The target is the KH-like domain of the GTPase Der from Acinetobacter baumannii.

Target sequence: LKVSPAKLTQILNDATDQHQPPTVQGRRIKMRYAHMGGQNPPTIVIHGNKVDKTPADYRRYLENVFRKVYKLEGTPVKIEFKTSE

Starting minibinder: MELVIALVLNDDEGIDVVLKPYPKDKLTKKEKKKIAKEIYKKLKKKYEKIYGPNVDIEIDIFDLNDPLSKNFSVEIFIESFRELGIKVIYIQ

In silico complex, binder last:
């Protein structure tokens, strides 16, 4: 699966607009851009502020969004978060 | 090689992307923090004049040698954002 960074970021922005990341202990989670990481399994790397604080249910939401968009039903999709310092 | 990626976010949700490579093999956490602060100040000052005081600057320093970067191409990154009409500024 090869998907451009801008397309992945567009999908991410649409997903966060539909269902915003939660505020965790007064901390705003900002998801800014995405790119492909690895291929086995397909891995999407999401960069942003405080993204390491993302709850598991929101991570699952994003996994489902990307799985649906790329029609990967039955295929695991992995999300990795990289927090800006 | 470390790559600085800065997102300039204005009020109408427009994005400018600024890329600046650092050809050093690895930056320490202390060096990354210093670089991020310096770049943040410079970009905030510049883009506040263009987009107003609500402009937001997000900075990440991206290690191109990280295994998660295996499929990352700076050229493809630039081209993909430009194809969507997003301004990409590359500083050498």
């Amino acid at each position: 699966l090869k998907v451009s960074p801008a397309k992945l970021t567009q999908i991410l922005n649409d997903a966060t607009d539909q269902h915003q990341p939660p505020t965790v202990q007064g901390r705003r989670i900002k998801m800014r851009y995405a790119h492909m990481g690895g291929q086995n399994p397909p891995t999407i790397v999401i960069h942003g502020n405080k993204v390491d604080k993302t709850p598991a249910d929101y991570r699952r939401y994003l996994e489902n969004v990307f799985r649906k968009v790329y029609k990967l039903e039955g295929t695991p999709v992995k999300i990795e978060f990289k927090t800006s310092e | 090689m470390e790559l600085v990626i800065a997102l300039v976010l204005n009020d109408d949700e427009g994005i400018d992307v600024v890329l600046k490579p650092y050809p050093k093999d690895k930056l320490t956490k202390k060096e990354k923090k210093k670089i991020a602060k310096e770049i943040y100040k410079k970009l905030k000052k510049k883009y506040e004049k263009i987009y107003g005081p609500n402009v937001d600057i997000e900075i990440d320093i991206f290690d191109l040698n990280d295994p998660l970067s295996k499929n990352f191409s700076v050229e493809i990154f630039i081209e993909s954002f430009r194809e969507l009409g997003i301004k990409v500024i590359y500083i050498q």

All structures and changes in binding here come from computation, not measurement.

Design 1. What does L7->Q/F72->L/S80->I do to the starting binder?

Prediction: The swaps are predicted to diminish binding, so the start remains the working design, on which the next variant is built. They alter the binder's first strand, a loop and its second helix. Neither version can be placed reliably on the target, so contacts offer no explanation.

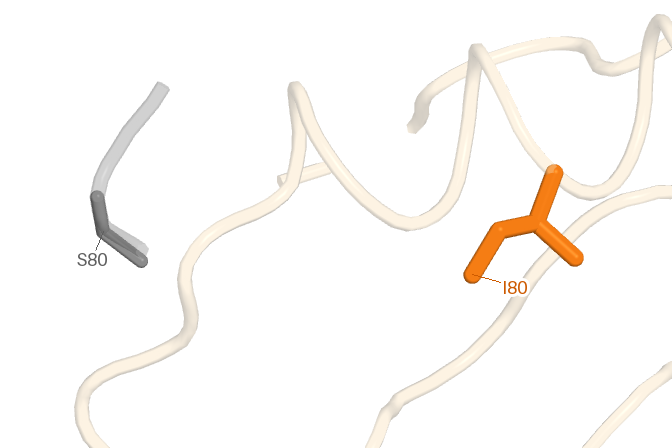
S80->I, with the old binder laid onto the new pose, the old side chain gray and the new orange; target residues, blue in close-ups, are too distant to appear. The close-ups each come from a single predicted structure, whose polar contacts are dashed; the text goes by what most predictions agree on, which may be fewer bonds.

Design 2. How does E58->Y/D66->M compare?

Prediction: It is a poorer predicted binder. Acidic side chains are removed from the binder's third strand and a loop, but without a dependable pose the cause is unclear.

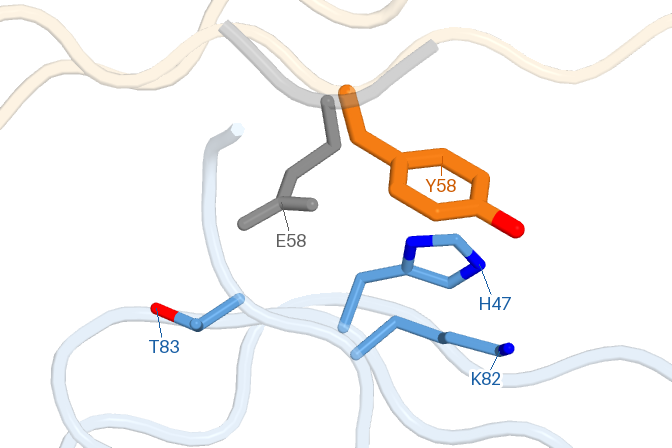
E58->Y, with the old binder laid onto the new pose, beside target H47, K82 and T83.

Design 3. What about D66->Y alone?

Prediction: This loop swap is predicted to diminish binding. An aromatic ring replaces a small acid, with no trustworthy contacts before or after to account for the result.

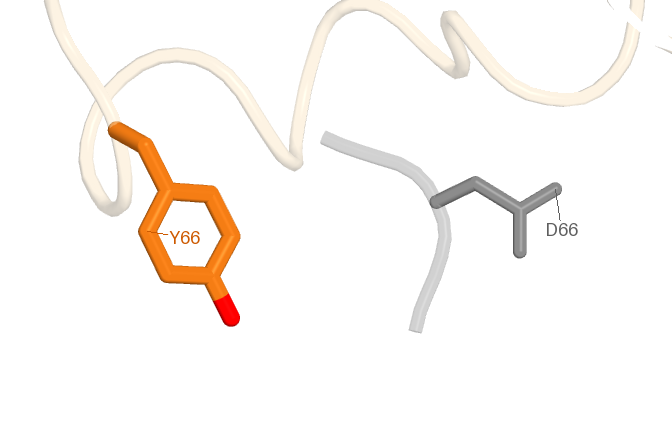
D66->Y, with the old binder laid onto the new pose and no target residue near enough to draw.

Design 4. Does I76->V, in the second helix, matter?

Prediction: It gives a slightly poorer predicted binder. Valine is one carbon smaller, but the binder's placement is too uncertain to link that to a contact.

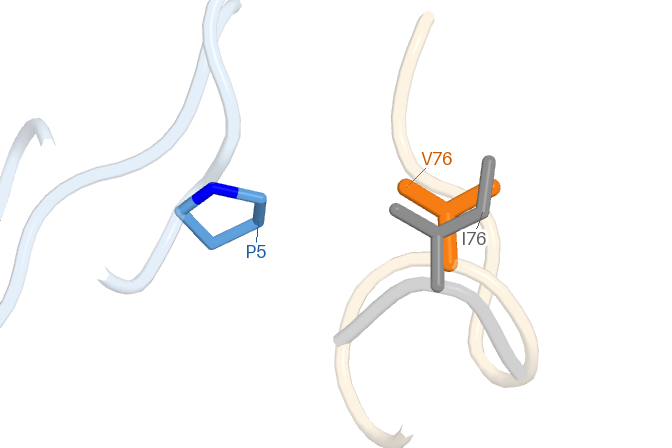
I76->V near target P5.

Design 5. What follows from E58->G?

Prediction: Predicted binding is about the same, and the start stays the working design. The third strand loses a side chain, and the pose remains unresolved.

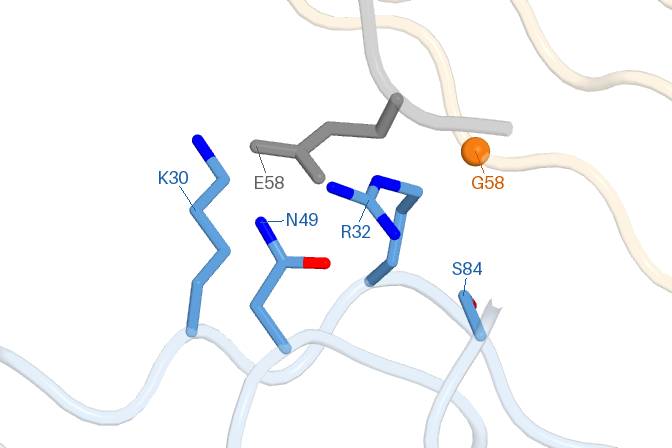
E58->G with target K30, R32, N49 and S84.

Design 6. How does the loop swap N71->F fare?

Prediction: It is predicted to boost binding slightly, and this becomes the working design. Where N71 had no definable partners, F71 lies against target M36, G37, G38 and Q39. Glycines leave a strand's backbone exposed, which plausibly offers a good surface for a flat ring.

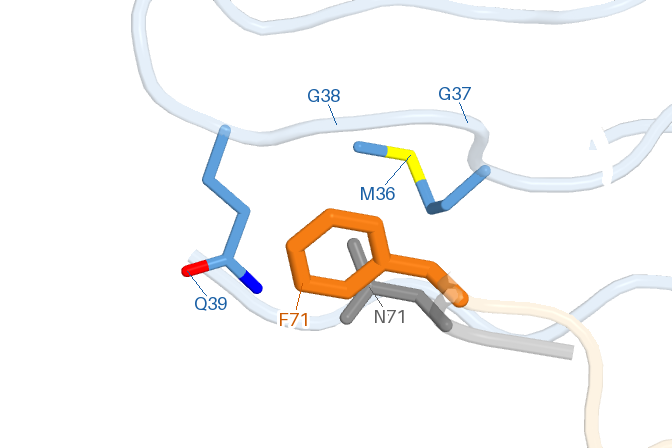
N71->F with target M36, G37, G38 and Q39.

Design 7. What happens with K70->R/F72->M, on either side of that phenylalanine?

Prediction: Predicted binding hardly changes, and the pair is not kept. Beforehand, binder K70 has no lasting contact and F72 rests against target H35. Afterwards the pose is uncertain, so the new side chains cannot be assigned partners.

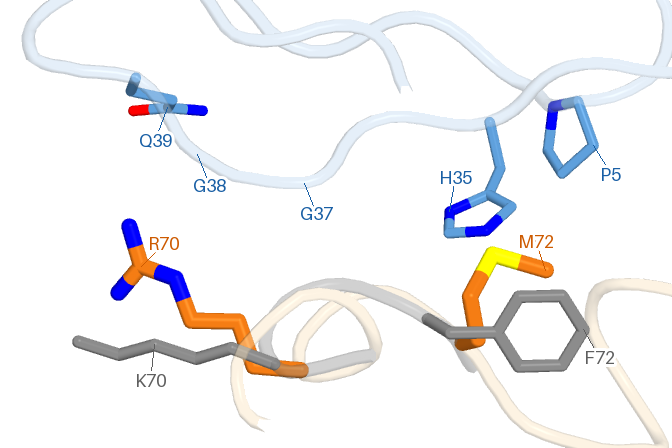
K70->R/F72->M with target P5, H35, G37, G38 and Q39.

Design 8. What does E58->Y do by itself?

Prediction: The swap is predicted to diminish binding. In the working design, E58 lies against target R32 and forms a salt bridge with it; with tyrosine, no reliable pose emerges. Lost charge may contribute, but glycine was neutral here in the starting binder, so the ring's bulk may matter too.

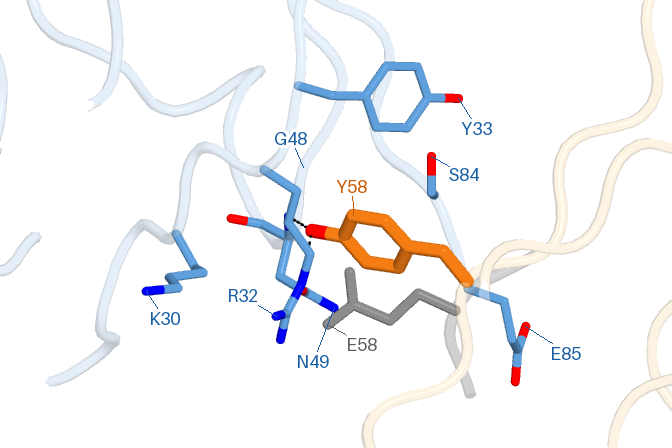
E58->Y, with the old binder laid onto the new pose, among target residues including R32, Y33 and N49.

Design 9. And S80->L, in the second helix?

Prediction: The result is a poorer predicted binder. Binder S80 touches target S4 and hydrogen bonds to the backbone of target A6, whereas the leucine variant has no settled placement. Leucine lacks the hydroxyl and may be too large to sit so close to the target's helix.

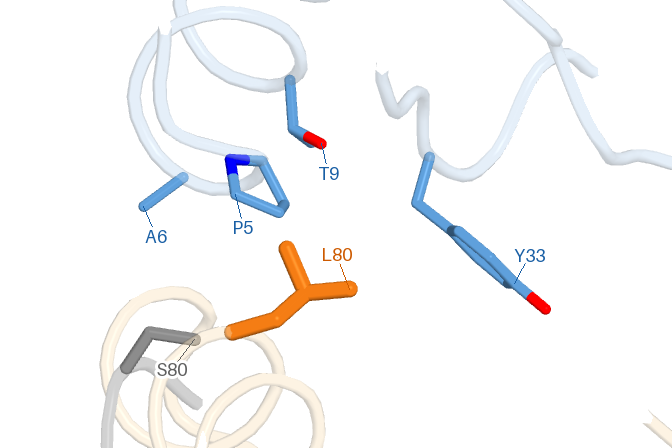
S80->L, with the old binder laid onto the new pose, beside target P5, A6, T9 and Y33.

Design 10. What is the effect of G14->I/F72->M?

Prediction: The pair is predicted to boost binding greatly and enters the working design. In the second strand, G14 had no stable partner, while I14 grazes target R32. In the loop, M72 keeps the contact F72 made with target H35 and also reaches P5. Elsewhere, binder L9 meets target R32, and binder D12 gains packing and a salt bridge with target K30. Binder I5, E58 and F77 lose their packing against target Y33, R32 and P5, respectively.

Isoleucine may steady the strand while flexible methionine fits between target P5 and H35. Neither swap is tested alone, however, and F72->M brought no gain alongside K70->R, so the credit belongs to the pair.

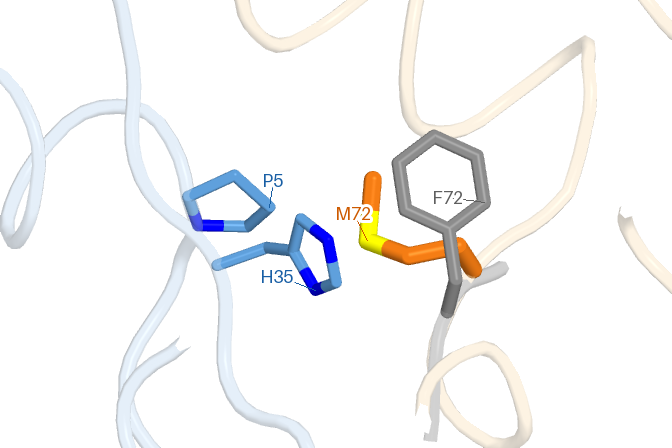
F72->M with target P5 and H35.

Design 11. What does K70->R do on its own?

Prediction: It leaves predicted binding about level and is not carried forward. Lysine only brushes target G37 and G38, and arginine only G37, suggesting that either positive side chain contributes little. Binder L84 also loses contact with target Q10.

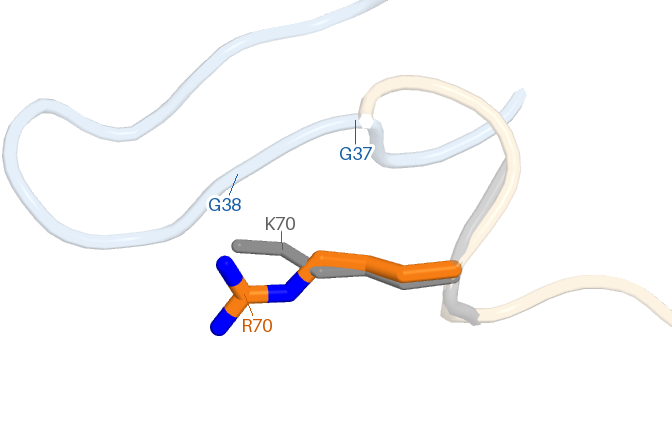
K70->R with target G37 and G38.

Design 12. How does the third strand take E58->D?

Prediction: The variant is an equally good predicted binder, more or less, and E58 stays. Aspartate preserves the salt bridge to target R32 and adds a hydrogen bond to N49. Binder I59 gains a backbone hydrogen bond with target E85, while binder L84 leaves target Q10. Either acid seems to serve.

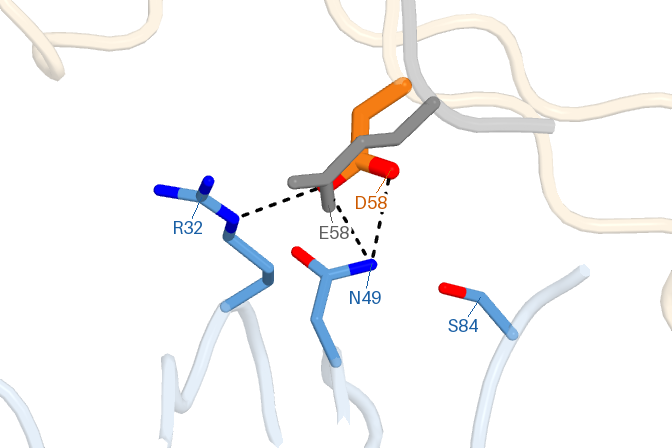
E58->D with target R32, N49 and S84.

Design 13. What comes of F71->K?

Prediction: This is a far poorer predicted binder. The ring's contacts with target M36 through Q39 vanish, and the lysine sits near the like charge of target K2. Binder D66, L68 and F77 also lose contacts with target K82, E80 and Y33, respectively, although some strand contacts are gained. Lost packing and charge repulsion probably both contribute.

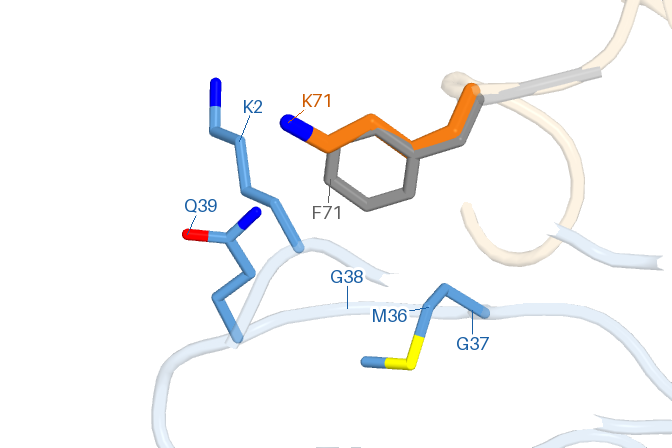
F71->K with target K2, M36, G37, G38 and Q39.

Design 14. Where does I50->L/F62->I/K70->R land?

Prediction: Together the swaps are predicted to boost binding, and all three join the working design. Binder position 50, in the first helix, has no persistent target contact either way. In the third strand, F62 met target H35 and H47, whereas I62 meets only H47. Binder R70 just skims target G37.

Binder L7, A36 and E58 gain packing against target Y33, E85 and N49, respectively, while binder D60, D66 and I76 lose contacts with target H47, K82 and P5. The smaller I62 may let the sheet settle differently. K70->R was neutral alone, which points toward the other swaps without separating them.

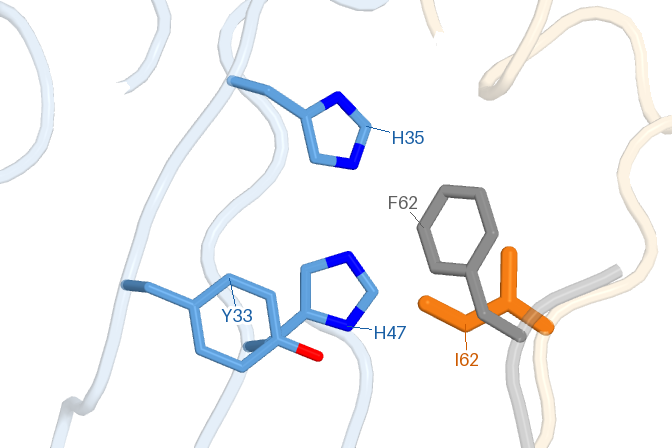
F62->I with target Y33, H35 and H47.

Design 15. What does I5->M/L84->H bring?

Prediction: These swaps are predicted to diminish binding. In the first strand, M5 presses against target Y33, which I5 only grazed. In the second helix, L84 covered target A6, T9 and Q10; H84 hydrogen bonds to the A6 backbone but gives up T9. That helical patch may prefer a nonpolar leucine, though either swap could be responsible.

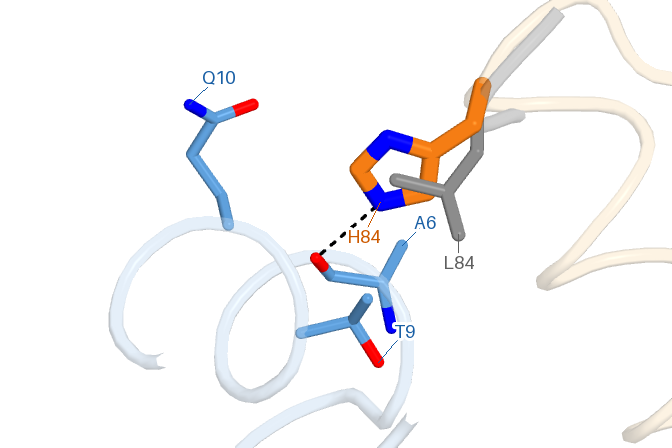
L84->H with target A6, T9 and Q10.

Design 16. How about I61->H/I62->E, both in the third strand?

Prediction: A poorer predicted binder results. Binder I61 lay against target E85, which H61 scarcely reaches, and position 62 trades packing against target H47 for a salt bridge with K82. Binder A36 also loses target E85. The new bridge and gains elsewhere apparently fail to replace the isoleucines' packing, though the swaps cannot be judged separately.

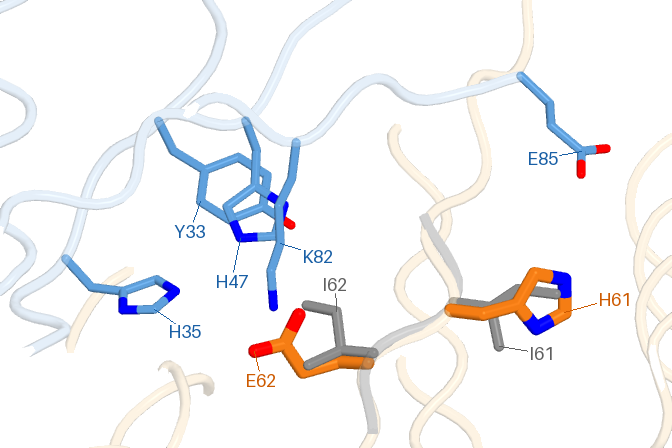
I61->H/I62->E with target Y33, H35, H47, K82 and E85.

Design 17. What happens with K32->R/F81->L?

Prediction: The pair is predicted to diminish binding sharply. In the first helix, R32 forms a salt bridge with target E85, which K32 only brushed. In the second, L81 loses the contact F81 made with target Y33. Binder D60 shifts its hydrogen bond from target Y33 to H47, and binder E58 loses its bond to target N49. Binder D60 and R70 also approach like charges, target E85 and K78. Removing the aromatic ring may unsettle the interface, but its effect is not isolated.

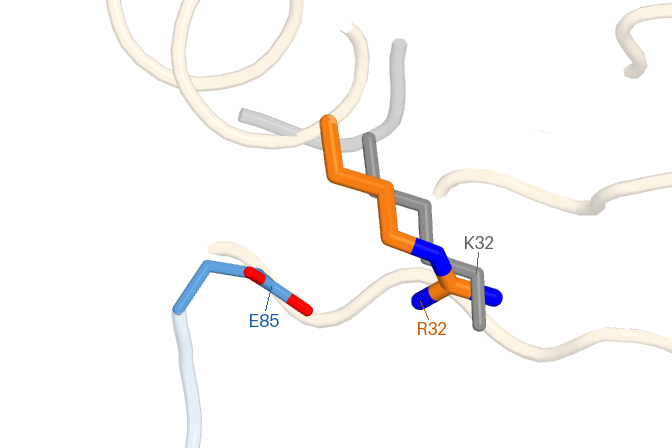
Binder K32->R with target E85.

The best predicted binder overall is design 14, far ahead of the start, carrying G14->I/I50->L/F62->I/K70->R/N71->F/F72->M.

Its sequence: MELVIALVLNDDEIIDVVLKPYPKDKLTKKEKKKIAKEIYKKLKKKYEKLYGPNVDIEIDIIDLNDPLSRFMSVEIFIESFRELGIKVIYIQ

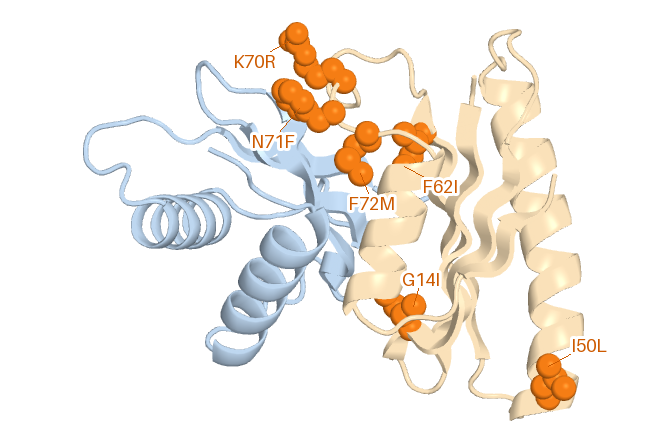
The final complex, with the target pale blue, the binder pale orange and side chains that differ from the start as orange spheres.

The predictions favor a largely nonpolar binder surface across the target's strands. The clearest preference is for phenylalanine at binder position 71, over target M36 through Q39. With less direct support, they favor binder M72 against target P5 and H35, binder F81 against target Y33, and isoleucines at 61 and 62 against target E85 and H47. Isoleucine at 14 is favored in company with M72.

Beside the target's helix, the modelled interface uses a small hydrogen-bonding serine at binder position 80 and leucine at 84. Acids at binder positions 12 and 58 complement the basic patch of target K30 and R32, with glutamate or aspartate serving at 58. The predictions argue against lysine at 71, tyrosine at 58 or 66 and leucine at 80, and against giving up nonpolar packing in exchange for an extra salt bridge or hydrogen bond.